Client: How does a small binder grip a site that mixes exposed greasy side chains with charged and polar ones? Mine is a 64-residue minibinder against a Tyr recombinase domain-containing protein.

Target: MVEDNPVAALLEERRRDRLGPRPAGGTAPQRLPAVLMRDEQRELLDRVKRSKNSTSLRDHASIALILATGVRCDEVCSLKLQHLDLAYRRLRVVGKGNKERQIVFEHAPDVIGVIETWLEDRASLLKWLGLEVDYLFVSRTGRAMTSSLVYQQVSKYICLAGLQNRISQKGAHVLRHTATSIMFACHVPILQIRENLGHGELTTTQIYAHLLPQERMVAGSVS

Starting binder: MESKFEKKQMSRYILSDDDNDGEPFSAETLKKLIEELKKYYDPGSSEFFKIYEKLKKLLEKAEK

Predicted structure:
Amino acid sequence: MVEDNPVAALLEERRRDRLGPRPAGGTAPQRLPAVLMRDEQRELLDRVKRSKNSTSLRDHASIALILATGVRCDEVCSLKLQHLDLAYRRLRVVGKGNKERQIVFEHAPDVIGVIETWLEDRASLLKWLGLEVDYLFVSRTGRAMTSSLVYQQVSKYICLAGLQNRISQKGAHVLRHTATSIMFACHVPILQIRENLGHGELTTTQIYAHLLPQERMVAGSVS
Amino acid sequence: MESKFEKKQMSRYILSDDDNDGEPFSAETLKKLIEELKKYYDPGSSEFFKIYEKLKKLLEKAEK
């Protein structure tokens, strides 16, 4: 009887990579993606919570959702209310090539309250503006957000948290990599992690890096 | 409940200067918000005056 252990499967995949043919070449070694450590996740979220921006409730909800699900910036912009099921912690996403996937985020139950708080604020904002829109995240004028705006807000909070020297200006990518680490640390099955992230390869190196010691990978509260 | 929360939300979204989501409110929207302001605040209150003056300044910019 073989236990379906995702760690064992990853280590076996890594063993096969070491024994396979190695191309001759001068290609530089692929760097491990930057991820936020637990203290950095806490600091980022604390800065969002303390923000005096008018949009701080939206900013908190969108960052927390990215950390819970690993969605990309452009995917965040297109999310709709009907795609989110808070009761079952599911999110349906239409990704590259119009391919749908269902993300499960049962490992991050604290995100529910953060999103519910934003939804209350969103309802008040849209009532004020006299608008009815189905996008989950809207600008303060009631329009769909752009990926550029999401990048700008994430970069701003990374800077406010004092992380800009360790984390490059591509902060939204760091949040997605961090979400992957959180899922591994919460023992989300690797097949579900791949489904959550969509049709992209988790490289063997990235999988191995996310299995590093627990104090580095321990899931933080996304709220 | 909702009215108190809605007043706090109106004040927050209008009085904040520093976080432009990339586009200003339209003149049409601002005129609507000025009209709606009377539903939430006593026109004689300092809170009304503060928000009203800000909305008027924003409307002036939008109509240029």
């Amino acid at each position: 009887m073989v236990e379906d252990n995702p760690v064992a499967a990853l280590l076996e995949e890594r063993r096969r990579d070491r024994l396979g043919p190695r191309p001759a070449g001068g290609t530089a070694p692929q760097r491990l993606p930057a991820v936020l450590m637990r203290d950095e996740q806490r600091e980022l979220l604390d800065r969002v919570k303390r923000s005096k921006n008018s949009t701080s409730l939206r900013d908190h909800a969108s960052i927390a959702l990215i950390l819970a699900t690993g969605v990309r910036c452009d995917e965040v912009c297109s999310l709709k209310l009907q795609h989110l099921d808070l009761a079952y912690r599911r999110l349906r996403v239409v990704g590259k090539g119009n391919k749908e996937r269902q993300i499960v985020f049962e490992h991050a139950p604290d995100v529910i309250g953060v999103i519910e708080t934003w939804l209350e604020d969103r309802a008040s904002l849209l009532k004020w503006l006299g608008l009815e829109v189905d996008y989950l995240f809207v600008s303060r004028t009631g329009r769909a957000m752009t990926s550029s705006l999401v990048y700008q807000q994430v970069s701003k909070y990374i800077c406010l948290a004092g992380l800009q020297n360790r984390i490059s200006q591509k902060g939204a990518h760091v949040l997605r990599h961090t979400a992957t680490s959180i899922m591994f640390a919460c023992h989300v099955p690797i097949l579900q992690i791949r489904e959550n992230l969509g049709h992209g390869e988790l490289t063997t190196t990235q999988i191995y890096a996310h299995l590093l010691p627990q104090e580095r990978m321990v899931a933080g509260s996304v709220s | 409940m909702e009215s108190k929360f809605e007043k706090k939300q109106m004040s927050r979204y209008i009085l904040s200067d520093d976080d432009n989501d990339g586009e200003p409110f339209s003149a049409e929207t601002l005129k609507k918000l000025i009209e709606e302001l009377k539903k939430y605040y006593d026109p004689g209150s300092s809170e009304f005056f503060k928000i009203y003056e800000k909305l008027k300044k924003l409307l002036e910019k939008a109509e240029k």

Consultant: It has to cover the greasy parts while replacing the hydrogen bonds that polar groups lose when water leaves. Every structure here is computed, as is every verdict on whether binding rises, falls or holds; nothing is measured.

Client: Is the Y13I mutant worth pursuing for binding?

Consultant: No, it is predicted to bind worse. Tyr13, in the binder's first helix, lies against target Ser54, Leu125 and Arg140 and hydrogen-bonds to Asp121. Isoleucine has neither the ring nor the hydroxyl, which may be why the mutant finds no reliable placement.

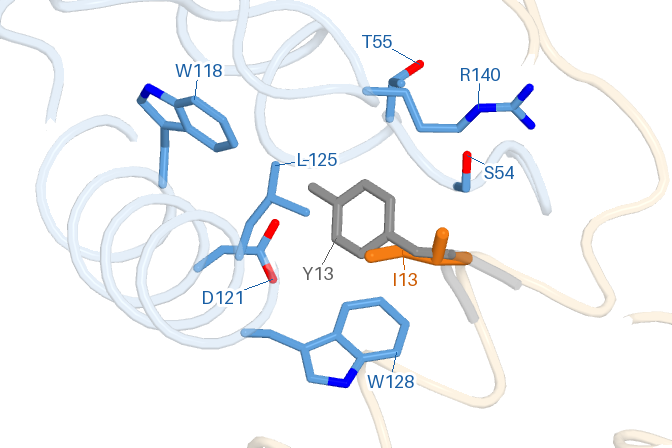
Y13I near target Ser54, Asp121, Leu125 and Arg140, with the old side chain gray, the new one orange and the target's residues blue. Dashes in these pictures mark polar contacts in a single prediction; the description keeps to bonds found in a majority of the models.

Client: Does R12Q+D21S+F25Y make the association less stable?

Consultant: Yes, the modelled association weakens, and its geometry becomes uncertain. Binder Arg12 and Asp21 form salt bridges with target Asp121 and Arg58 respectively, which neutral replacements cannot do. Tyrosine also adds a hydroxyl where binder Phe25 meets target Leu129. Any of the three could be responsible.

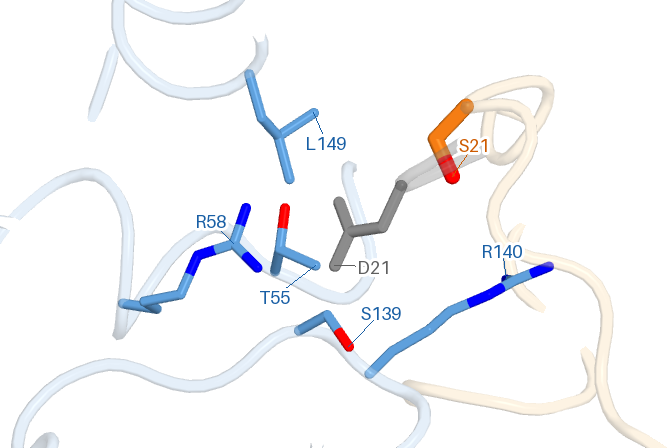
D21S, overlaid on the earlier pose, near target Arg58, Ser139, Arg140 and Leu149.

Client: Would ordering F25K give me a better binder than I have now?

Consultant: No, expect a far worse one, with no dependable pose. From a binder loop, Phe25 nestles against target Leu129, Arg140 and Thr141. Lysine probably fails by trading that broad nonpolar face for a positive charge near an arginine.

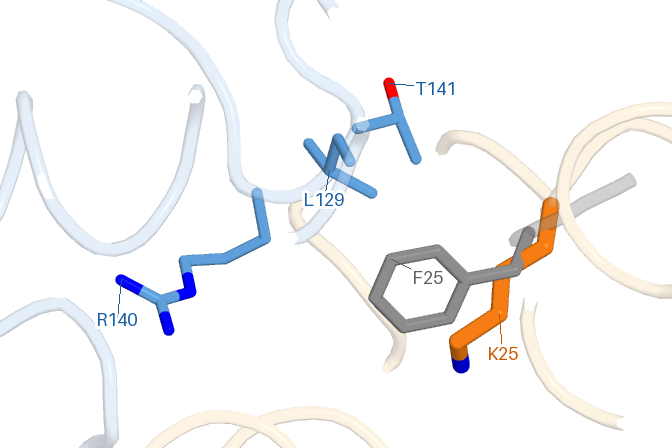
F25K beside target Leu129, Arg140 and Thr141.

Client: Is D19E+E23A+F25L worth pursuing?

Consultant: No, predicted binding is far worse, and the placement is unclear. Binder Asp19 only grazes the target, but Glu23 hydrogen-bonds to target Thr141 and pairs with Arg143. Alanine can do neither, and leucine removes the Phe25 ring, so there are two likely causes.

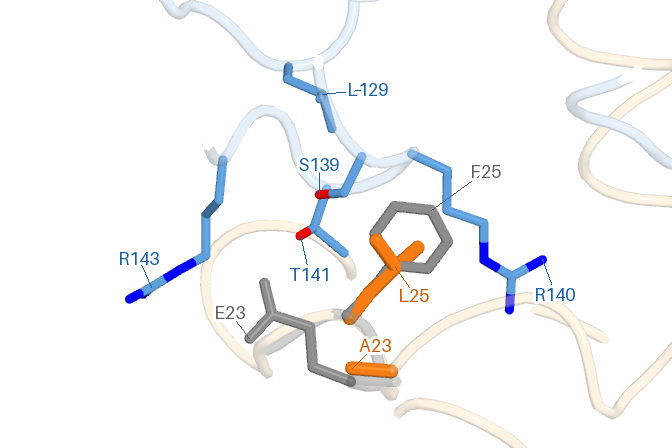
E23A and F25L, overlaid on the earlier pose, near target Leu129, Arg140, Thr141 and Arg143.

Client: Does E6D+Q9P+K38Y destabilize the association?

Consultant: No, it is predicted to become more stable, making this the running best. Yet binder position 6 loses its salt bridge to target Lys127, position 9 loses its hydrogen bond to Asp121, and position 38 makes no lasting contact either way. Binder Asp18 gains hydrogen bonds to target Ser54, so the binder may settle differently, but no single edit can be credited.

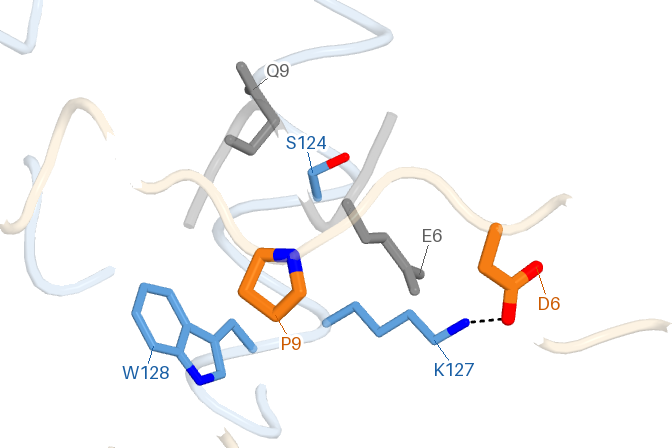
Q9P and E6D near target Ser124, Lys127 and Trp128, with the old binder overlaid on the new pose.

Client: Would ordering K32R on top of that give me a better binder?

Consultant: Yes, a better one by prediction, and it becomes the running best. Lys32, in the binder's second helix, has no stable partner. Arginine rests on target Leu129 and hydrogen-bonds to the backbone of Trp128 and Leu129. The charge is unchanged, so its reach and extra hydrogen-bond donors probably explain the gain.

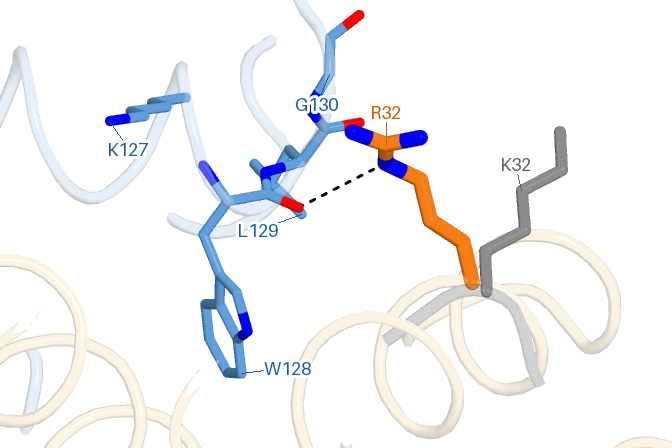
K32R beside target Lys127, Trp128, Leu129 and Gly130.

Client: Is E2V+M10I+D18P worth pursuing?

Consultant: No, computed binding is worse. Binder position 2 stays clear of the target, and Ile10 touches target Trp128 as methionine does. Proline gives up the contact that Asp18 makes here with target Asn53, while binder Asn20 and Glu23 lose their links to target Lys156 and Arg143. The proline may distort this loop.

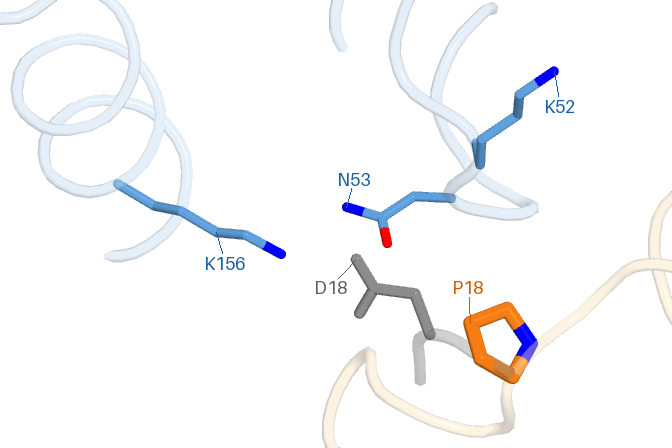
D18P near target Lys52, Asn53 and Lys156.

Client: Does M10I+N20E+T29Q make the association less stable?

Consultant: No, the modelled association is more stable, so all three edits join the running best. Ile10 stays on target Trp128. Binder Glu20 turns a hydrogen bond with target Lys156 into a salt bridge, though it nears the like-charged Asp59. Where binder Thr29 only brushes target Leu129, the longer glutamine lies against it and hydrogen-bonds to the Thr141 backbone. Their separate shares are unclear.

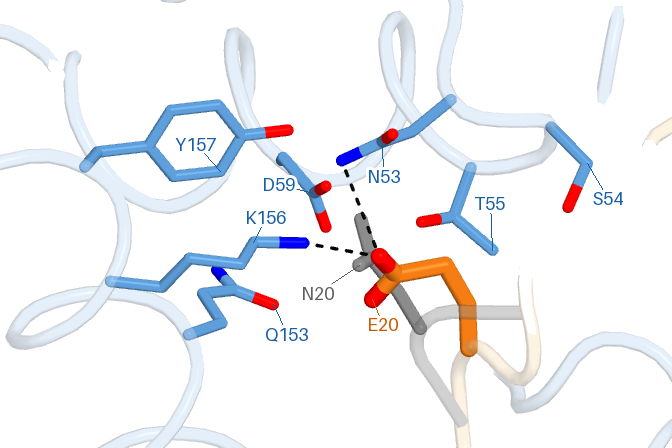
N20E among target Asn53, Thr55, Asp59 and Lys156.

Client: Would ordering E36L get me a better binder?

Consultant: No, a worse one is predicted. Both side chains touch target Trp128 from the binder's second helix, but with leucine, neighboring Leu37 loses its own contact with that ring. Extra grease may simply disturb the fit.

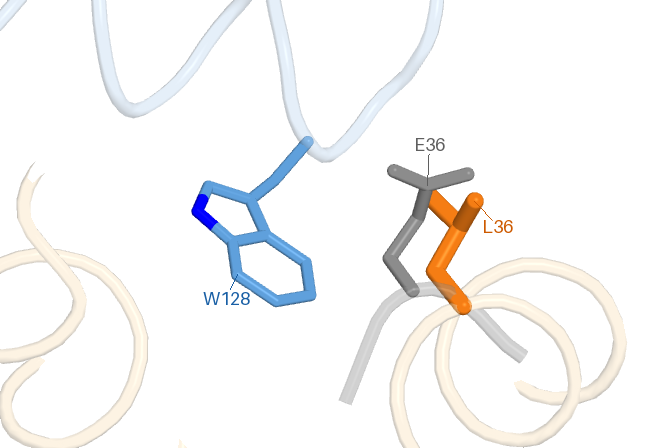
E36L beside target Trp128.

Client: Is P24H worth pursuing?

Consultant: Not for binding, which is predicted to be about unchanged. Either residue in this binder loop only skims target Thr141. Nearby, binder Glu23 gains contacts and Glu20 loses some. Pro24 stays.

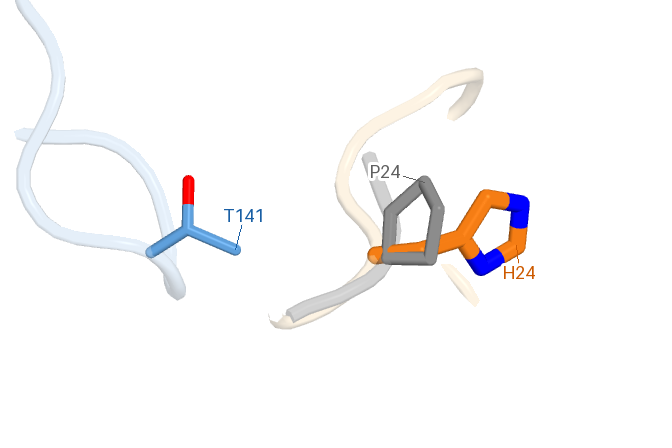
P24H near target Thr141.

Client: Does I14L+D18P+K50E destabilize the association?

Consultant: Yes, greatly, according to the prediction. Binder positions 14 and 50 have no sustained target contact before or after. Proline removes the hydrogen bonds from Asp18 to target Ser54, and binder Glu20 lets go of target Asn53 and Thr55. That points to the loop, though the other edits could affect the fold.

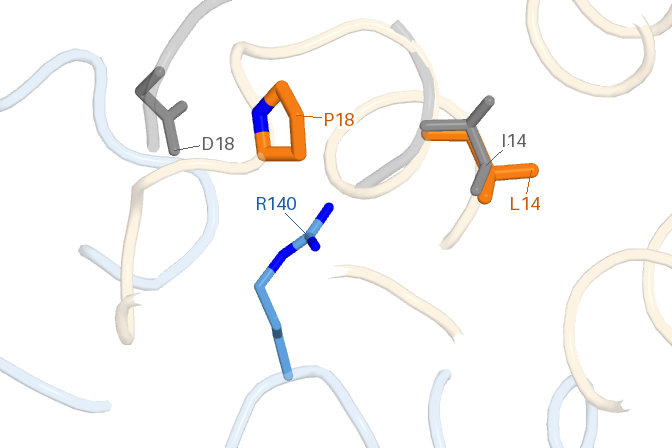
D18P and I14L, with target Arg140 drawn and the old binder overlaid on the new pose.

Client: Would ordering D18P+D19S+L33G give me a better binder?

Consultant: No, expect a far worse one. Binder position 19 stays free of the target. Pro18 trades the bonds to target Ser54 for a backbone bond to Arg140, although binder Glu20 takes over at Ser54. Glycine strips away the side chain with which binder Leu33 covers target Trp128 and Leu129, and may also loosen the second helix.

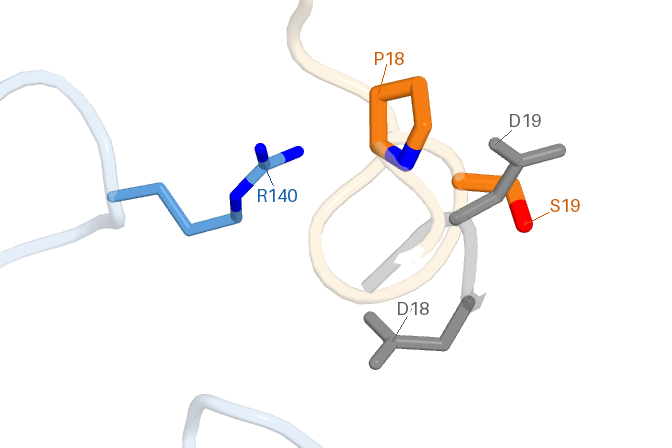
D18P and D19S, with target Arg140 drawn and the old binder overlaid on the new pose.

Client: Is E20S+L33G+E36L worth pursuing?

Consultant: No, it is predicted to bind far worse. Binder Ser20 loses the links to target Asn53 and Lys156, Gly33 hardly reaches Trp128, and Leu36 still touches it. E36L is unfavorable alone, and the lost Leu33 packing plausibly adds to that.

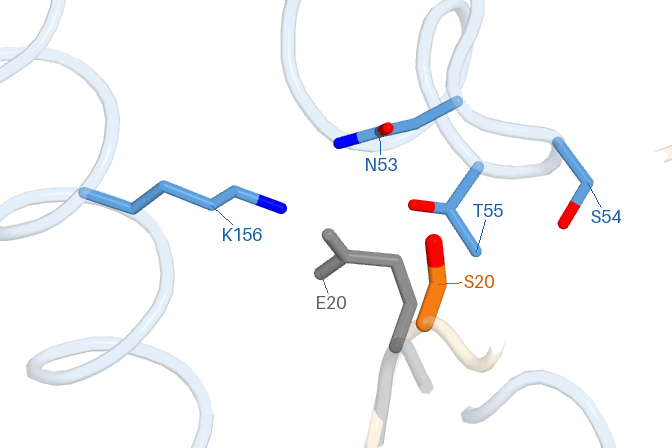
E20S near target Asn53, Ser54, Thr55 and Lys156.

Client: Does E20N make the association less stable?

Consultant: No, computed stability is about the same, and Glu20 stays. Asparagine hydrogen-bonds to target Thr55, giving up the Asn53 bond and Lys156 salt bridge but escaping repulsion from Asp59. These may cancel, which suggests that the earlier three-edit gain owes little to N20E.

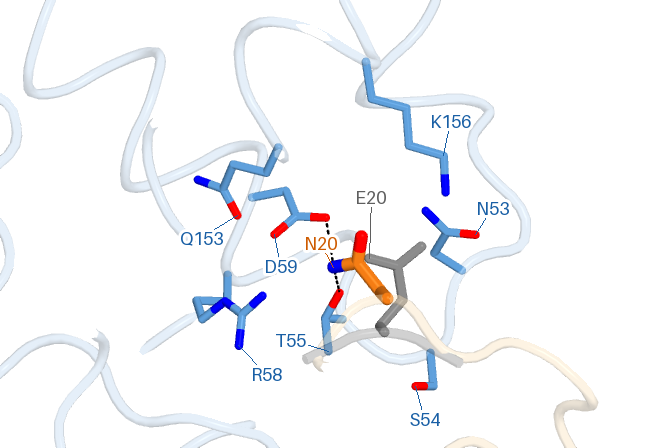
E20N among target Asn53, Thr55, Asp59 and Lys156.

Client: Would ordering R12K+E23F+Y41L give me a better binder?

Consultant: No, the prediction is far worse. Binder Lys12 keeps arginine's bonds to target Asp121 and the Ser54 backbone, with less packing. Phe23 touches target Ser139, Arg143 and Leu149, but forfeits glutamate's hydrogen bonds and salt bridge. Leu41 loses tyrosine's contact with target Trp128. The blame cannot be divided.

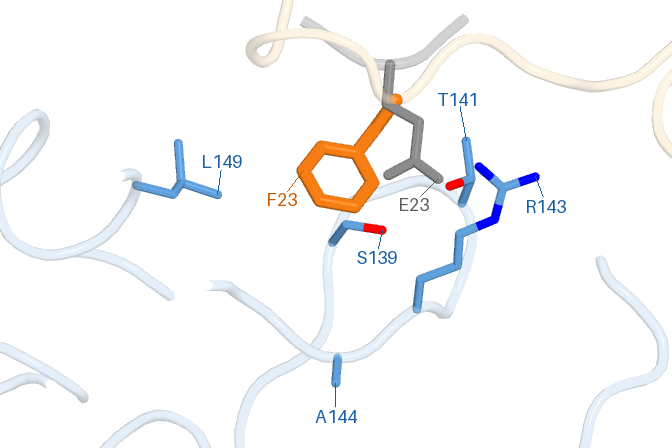
E23F near target Ser139, Thr141, Arg143 and Leu149.

Client: Which design comes out best overall?

Consultant: The one carrying E6D+Q9P+M10I+N20E+T29Q+K32R+K38Y. It is predicted to bind far better than the start, with a confidently modelled interface.

Final binder: MESKFDKKPISRYILSDDDEDGEPFSAEQLKRLIEELYKYYDPGSSEFFKIYEKLKKLLEKAEK

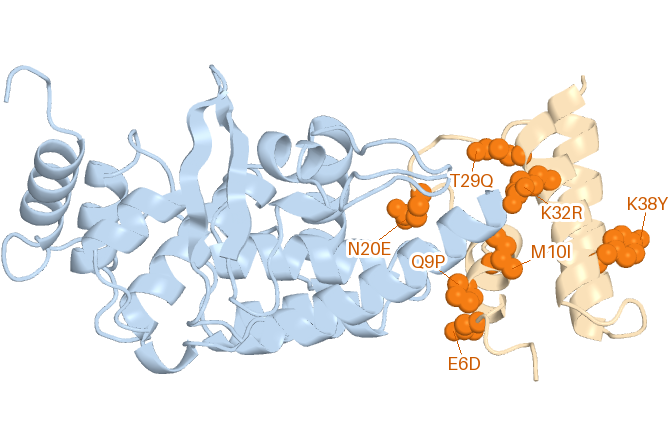
The whole final complex, with the target pale blue, the binder pale orange and side chains that differ from the start as orange spheres.

Client: So what does this target want from a binder?

Consultant: The predictions favor aromatic rings at binder positions 13 and 25: tyrosine by target Asp121 and Leu125, and phenylalanine on Leu129 and Arg140. They favor arginine at 32, reaching the target backbone around Trp128, and glutamate over leucine at 36. Position 20 accepts glutamate or asparagine.

On evidence from combined edits only, they also favor binder Leu33 and Tyr41 against target Trp128, and Gln29 by Leu129 and Thr141. The same goes for complementary polar partners: binder Arg12 for target Asp121, Asp18 for Ser54, Asp21 for Arg58 and Glu23 for Arg143.

Avoid isoleucine at 13 and lysine at 25, and be wary of proline at 18, glycine at 33 and nonpolar residues at 23, which appear only in mutants predicted to bind worse.